A binder for the alpha subunit of 2-amino-4-ketopentanoate thiolase, from an unidentified prokaryote, faces a chemically mixed site. Strands, loops and helices present backbone groups, nonpolar side chains and charges close together, and any polar group that loses its water on binding needs a new partner.

The target sequence was: MSEKCKKDDWVEIHYVVLEARERTGDIPEDTRKVPLECWIKGWAEKEGTVGEEVTIRTPANRYVKGTLTRINPEYTHTFGPCASELSAIGQELRATLKEGK

The starting 64-residue minibinder was: GRYRVEVYADNDPKVAEKLRPILDDLEYARLEAPPPPGSNYYDVNLPVEEDGVVYLKTIRIYRQ

All structures and binding outcomes described here were computed, not measured.

The first mutant, A9F/E27N/A33L, was predicted to hold its affinity steady. Binder L33 reached beyond target L36 to T31 and V34, while N27 kept the backbone hydrogen bond to target H77, a bond that needs no particular side chain. Losses elsewhere, including the salt bridge from binder D24 to target R62, may have offset the added contact. The starting design remained the best so far.

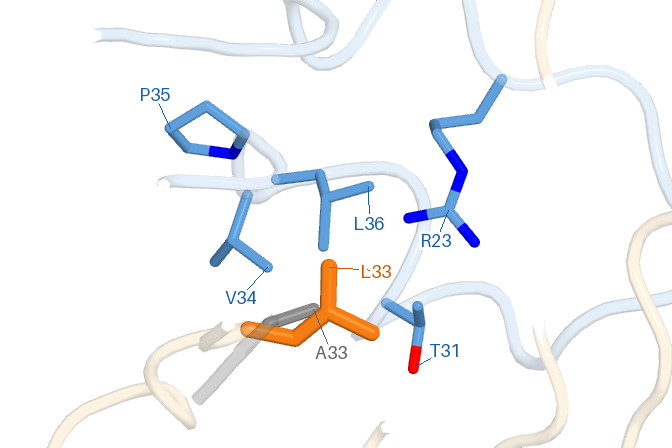
A33L beside target T31, V34 and L36, with the old side chain gray, the new one orange and target residues blue. These views use one predicted model apiece and draw its polar contacts as dashes; the text counts only contacts that most of the models share.

For D24L/P36L, predicted affinity was slightly improved. Binder L36 touched target K33 as well as D30. Leucine at 24 gave up the salt bridge to target R62, but neighboring binder D25 formed one instead, perhaps covering the cost. Neither mutation could be credited alone, and both were carried forward.

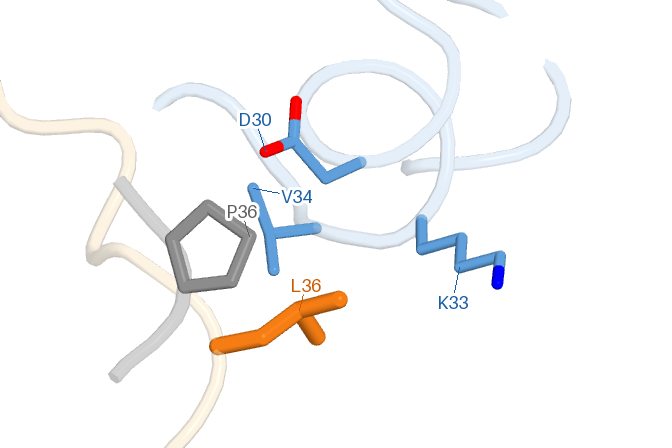
P36L beside target D30, K33 and V34.

The computed verdict on Y42R was neutral. The tyrosine had rested against target L86 and hydrogen-bonded to the backbone of F79, whereas arginine only grazed target P81, C82 and E85. Binder V44 picked up contact with L86, possibly compensating. The mutation was not kept.

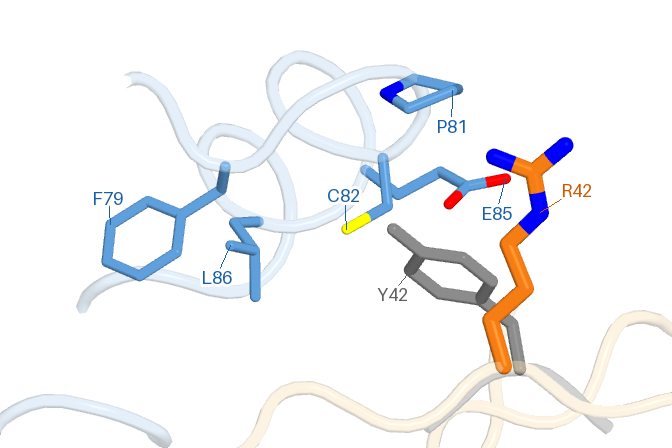
Y42R beside target F79, P81, C82, E85 and L86.

R30L left modelled binding essentially unaffected and was also set aside. The side-chain contact moved from target W39 to H77, but the backbone hydrogen bond to W39 survived. At this position in the binder's second strand, backbone pairing may matter more than charge.

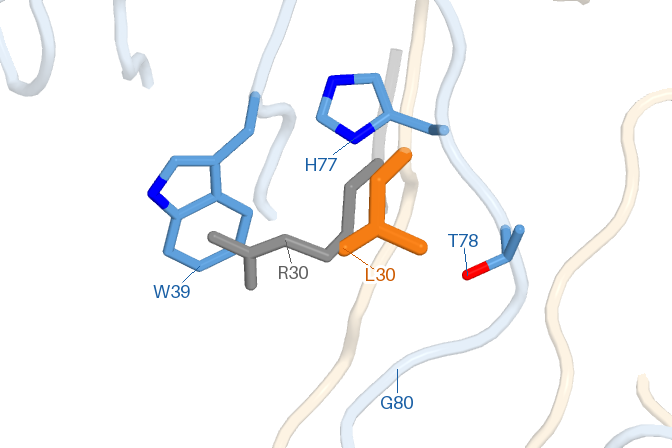
R30L beside target W39 and H77.

With A9I/L24E/K57L, affinity was expected to stay level with the best design so far. Binder I9 gained a backbone hydrogen bond to target D26 and contact with L97, while L57 loosened the contact that lysine had made with that same leucine. Binder E24 only brushed target A60 and R62. None of the three was adopted here.

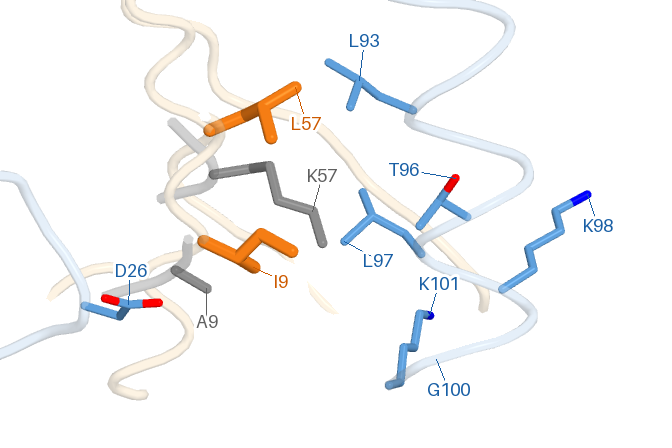
A9I and K57L beside target D26, L93 and L97.

Predicted affinity for L24Q/A33S was unaltered, so the pair was dropped. Serine made hydrogen bonds to target R23 and the backbone of P35, where alanine had hardly touched, and Q24 remained peripheral. However, binder D10 lost its salt bridge to R23, suggesting that the target arginine had merely changed partners.

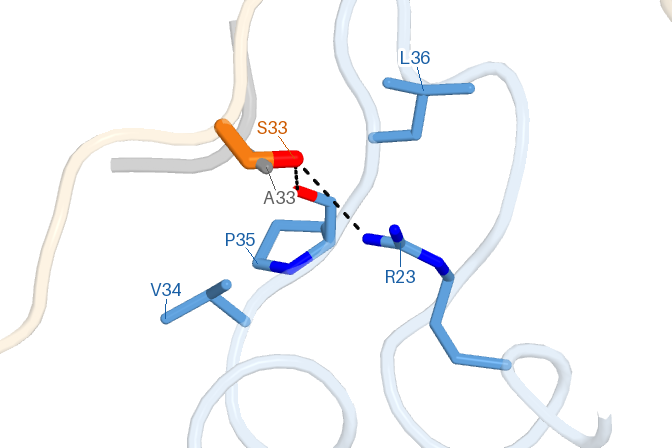
A33S beside target R23 and P35.

For V15T, the verdict was a predicted gain. Threonine resembles valine in size and branching but replaces a methyl with a hydroxyl, and both lay against target L18 from the binder's helix. Neighboring binder K14 gained contact with target E22. A more polar residue may suit this spot, although the contacts did not clearly explain the gain. V15T joined the best design so far.

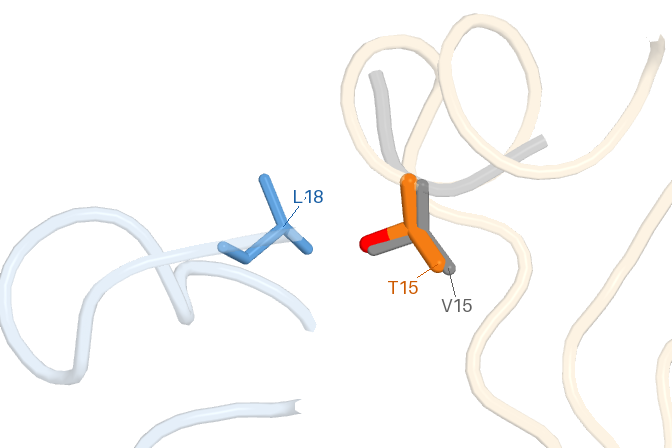
V15T beside target L18.

L23E/Y28E gave far poorer predicted binding and was rejected. The mutant could not be placed reliably on the target, so only the old contacts offered evidence. Binder Y28 had nestled among target W10, P59, Y75 and T76, largely nonpolar surroundings in which a carboxylate would probably be costly. Binder L23 had no consistent target contact, but a charge there might have disturbed the binder's fold. The two effects could not be separated.

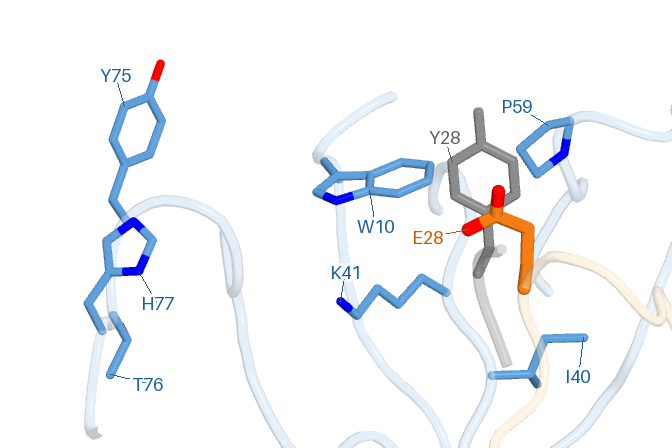
Y28E with target W10, K41, P59, Y75 and T76.

When the binder carried K18I, its affinity was predicted to fall. This helix lysine had lain against target V17 and L18, which isoleucine scarcely reached. Lysine has a long hydrocarbon stem beneath its charge, and that reach probably served better than a shorter, branched side chain. Binder K14 also lost its salt bridge to target E22. K18 was retained.

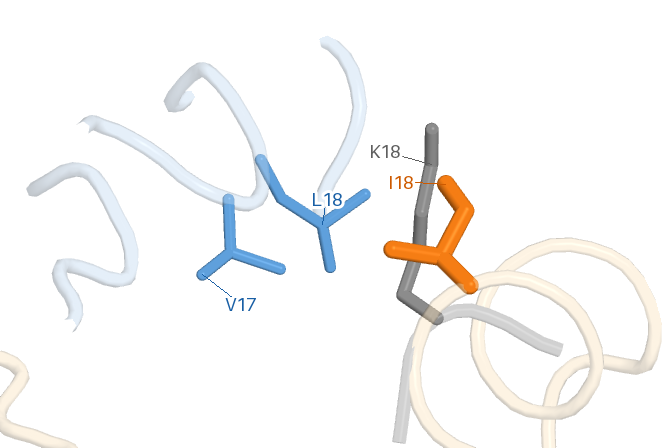
K18I beside target V17 and L18.

Computed affinity for A9I/L26P/L46I was improved. Binder I9 only skimmed target D26 and I27, and neither P26 nor I46 made steady target contact, so direct interactions did not explain the result. Proline may have stiffened the loop carrying binder D25 and Y28, or the isoleucines may have favored their strands. All three were carried forward, with no way to divide the credit.

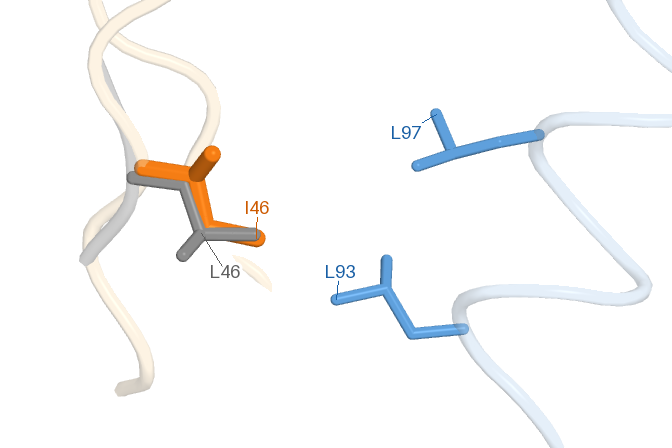
L46I with target L93 and L97.

The modelled verdict on E17A was a large loss. This binder helix glutamate had made no persistent target contact, yet the mutant had no trustworthy bound arrangement. The contacts offered no explanation, and a role within the binder itself was only a possibility. E17 stayed.

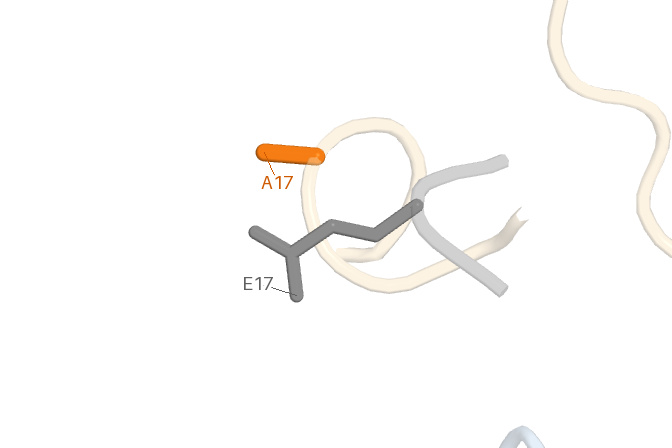
E17A, with the old binder laid onto the new pose and no target residue close enough to draw.

Y28L came out with poorer predicted binding. Leucine preserved the backbone hydrogen bond to target K41 and contact with W10, P59 and Y75, but no longer reached T76. This single mutation suggested that nonpolar character alone was insufficient, and that the broad tyrosine ring fitted the site better. Tyrosine was kept.

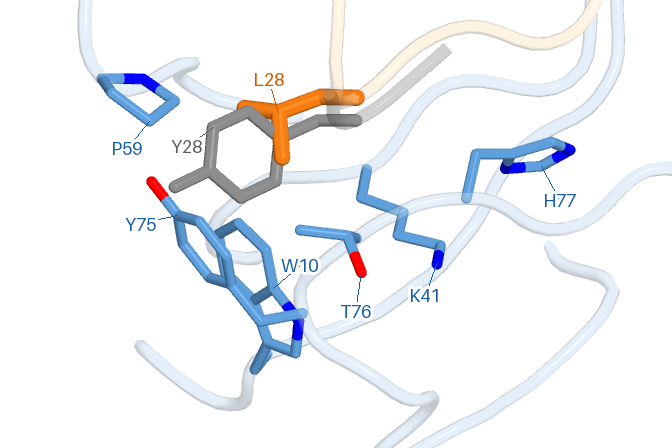
Y28L beside target W10, K41, P59, Y75 and T76.

With L24Q/V44I, affinity was predicted to hold steady. Glutamine leaned on target R62 as leucine had, while binder position 44, in the third strand, traded target F79 for L86. Exchanging one nonpolar contact for another apparently offered little, and the best design so far stood.

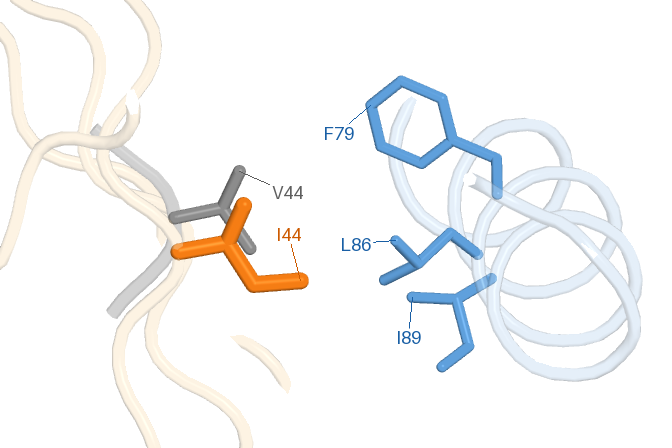
V44I beside target F79, L86 and I89.

Modelled affinity for L24K/L36P was unaltered. Lysine still lay against target R62 despite their like charges, and restoring the binder's proline kept contact with target D30 while giving up K33. The two leucines adopted earlier thus seemed replaceable in this background, though both stayed.

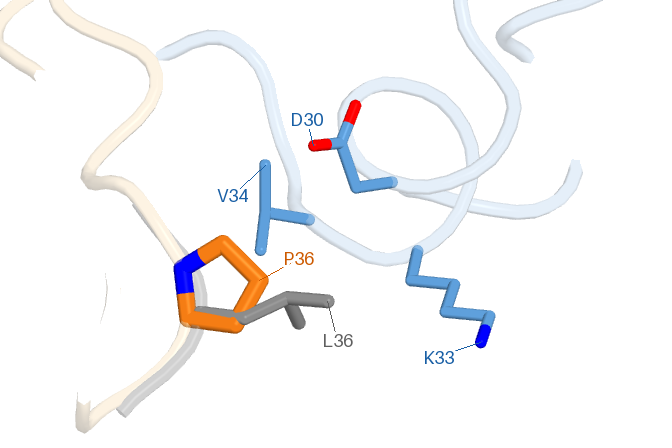
L36P beside target D30, K33 and V34.

For L24E/Y42R, the verdict was a predicted loss. Glutamate added a salt bridge to target R62, but arginine gave up the tyrosine's contact with target L86 and found no steady replacement. Each mutation had appeared in an earlier neutral mutant, so the loss may have reflected their combination or the changed background. Neither was kept.

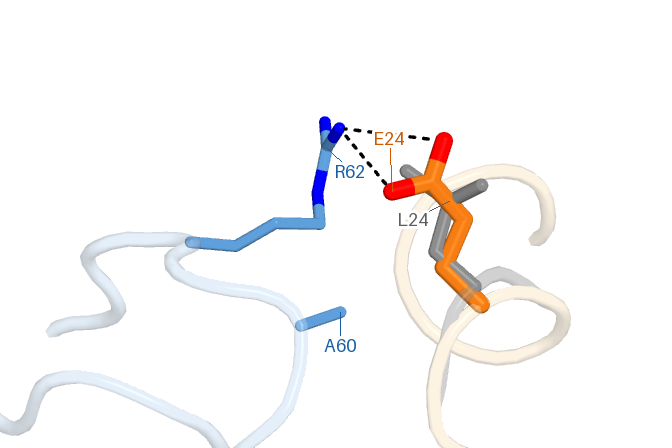
L24E beside target A60 and R62.

A33S/I46R left computed binding about the same and was not adopted. Binder R46 reached target F79, and S33 again hydrogen-bonded to target R23 and the P35 backbone. Once more binder D10 lost its salt bridge to R23, consistent with competition for that arginine.

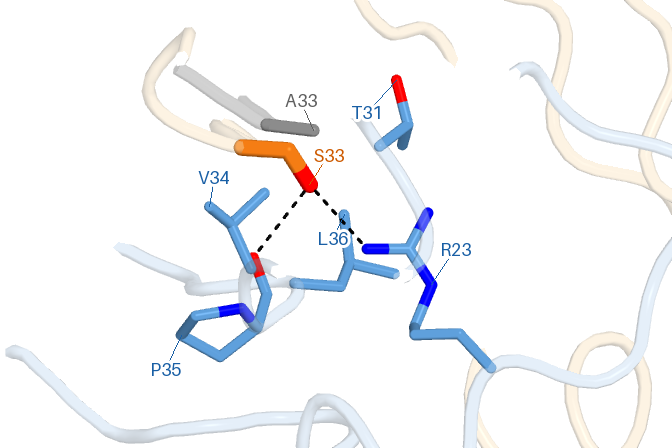
A33S beside target R23, V34 and P35.

A binder carrying E27R/A33D was expected to lose affinity. Its R27 kept the backbone bond to target H77, and D33 formed a salt bridge with target R23. Meanwhile the bridges from binder D10 to target R23 and from binder K14 to target E22 disappeared. The new pairing may have cost more than it supplied, but neither mutation was tested alone, and both were discarded.

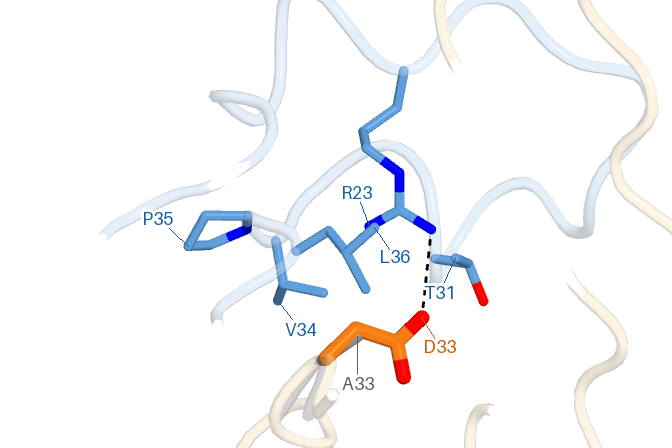
A33D beside target R23, V34, P35 and L36.

The best design overall carried A9I/V15T/D24L/L26P/P36L/L46I. It ranked far above the start in predicted binding, and its interface was modelled with moderate confidence.

Its sequence was: GRYRVEVYIDNDPKTAEKLRPILLDPEYARLEAPPLPGSNYYDVNIPVEEDGVVYLKTIRIYRQ

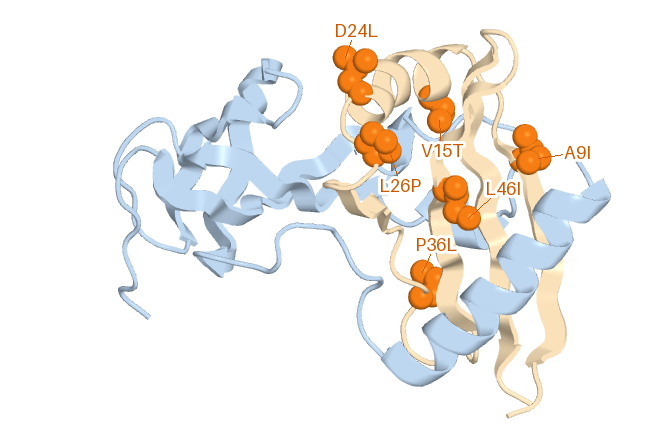
The whole final complex, with the target pale blue, the binder pale orange and side chains that differ from the start as orange spheres.

The predictions favored a binder anchored by backbone hydrogen bonds, from its positions 27, 28, 30 and 32 to target H77, K41, W39 and E37, respectively. Side chains could vary at 30, but tyrosine was preferred at 28, against target W10, P59, Y75 and T76. In the binder's helix, the favored residues were threonine at 15, glutamate at 17 and a long lysine at 18, reaching target V17 and L18.

Around these, the model paired binder D10, K14, D25, R60 and R63 with the oppositely charged target R23, E22, R62, D30 and E85, and set binder Y42, I59 and I61 against nonpolar target L86, L93 and I89. Of those binder positions only 42 was varied, so the others' needs were inferred from contacts alone.

The predictions argued against shortening binder residues 17, 18 or 28, and against the combinations L23E/Y28E, L24E/Y42R and E27R/A33D. They also gave no reason to add a polar partner for target R23 at binder position 33, since every mutant that did so lost the existing bridge from D10.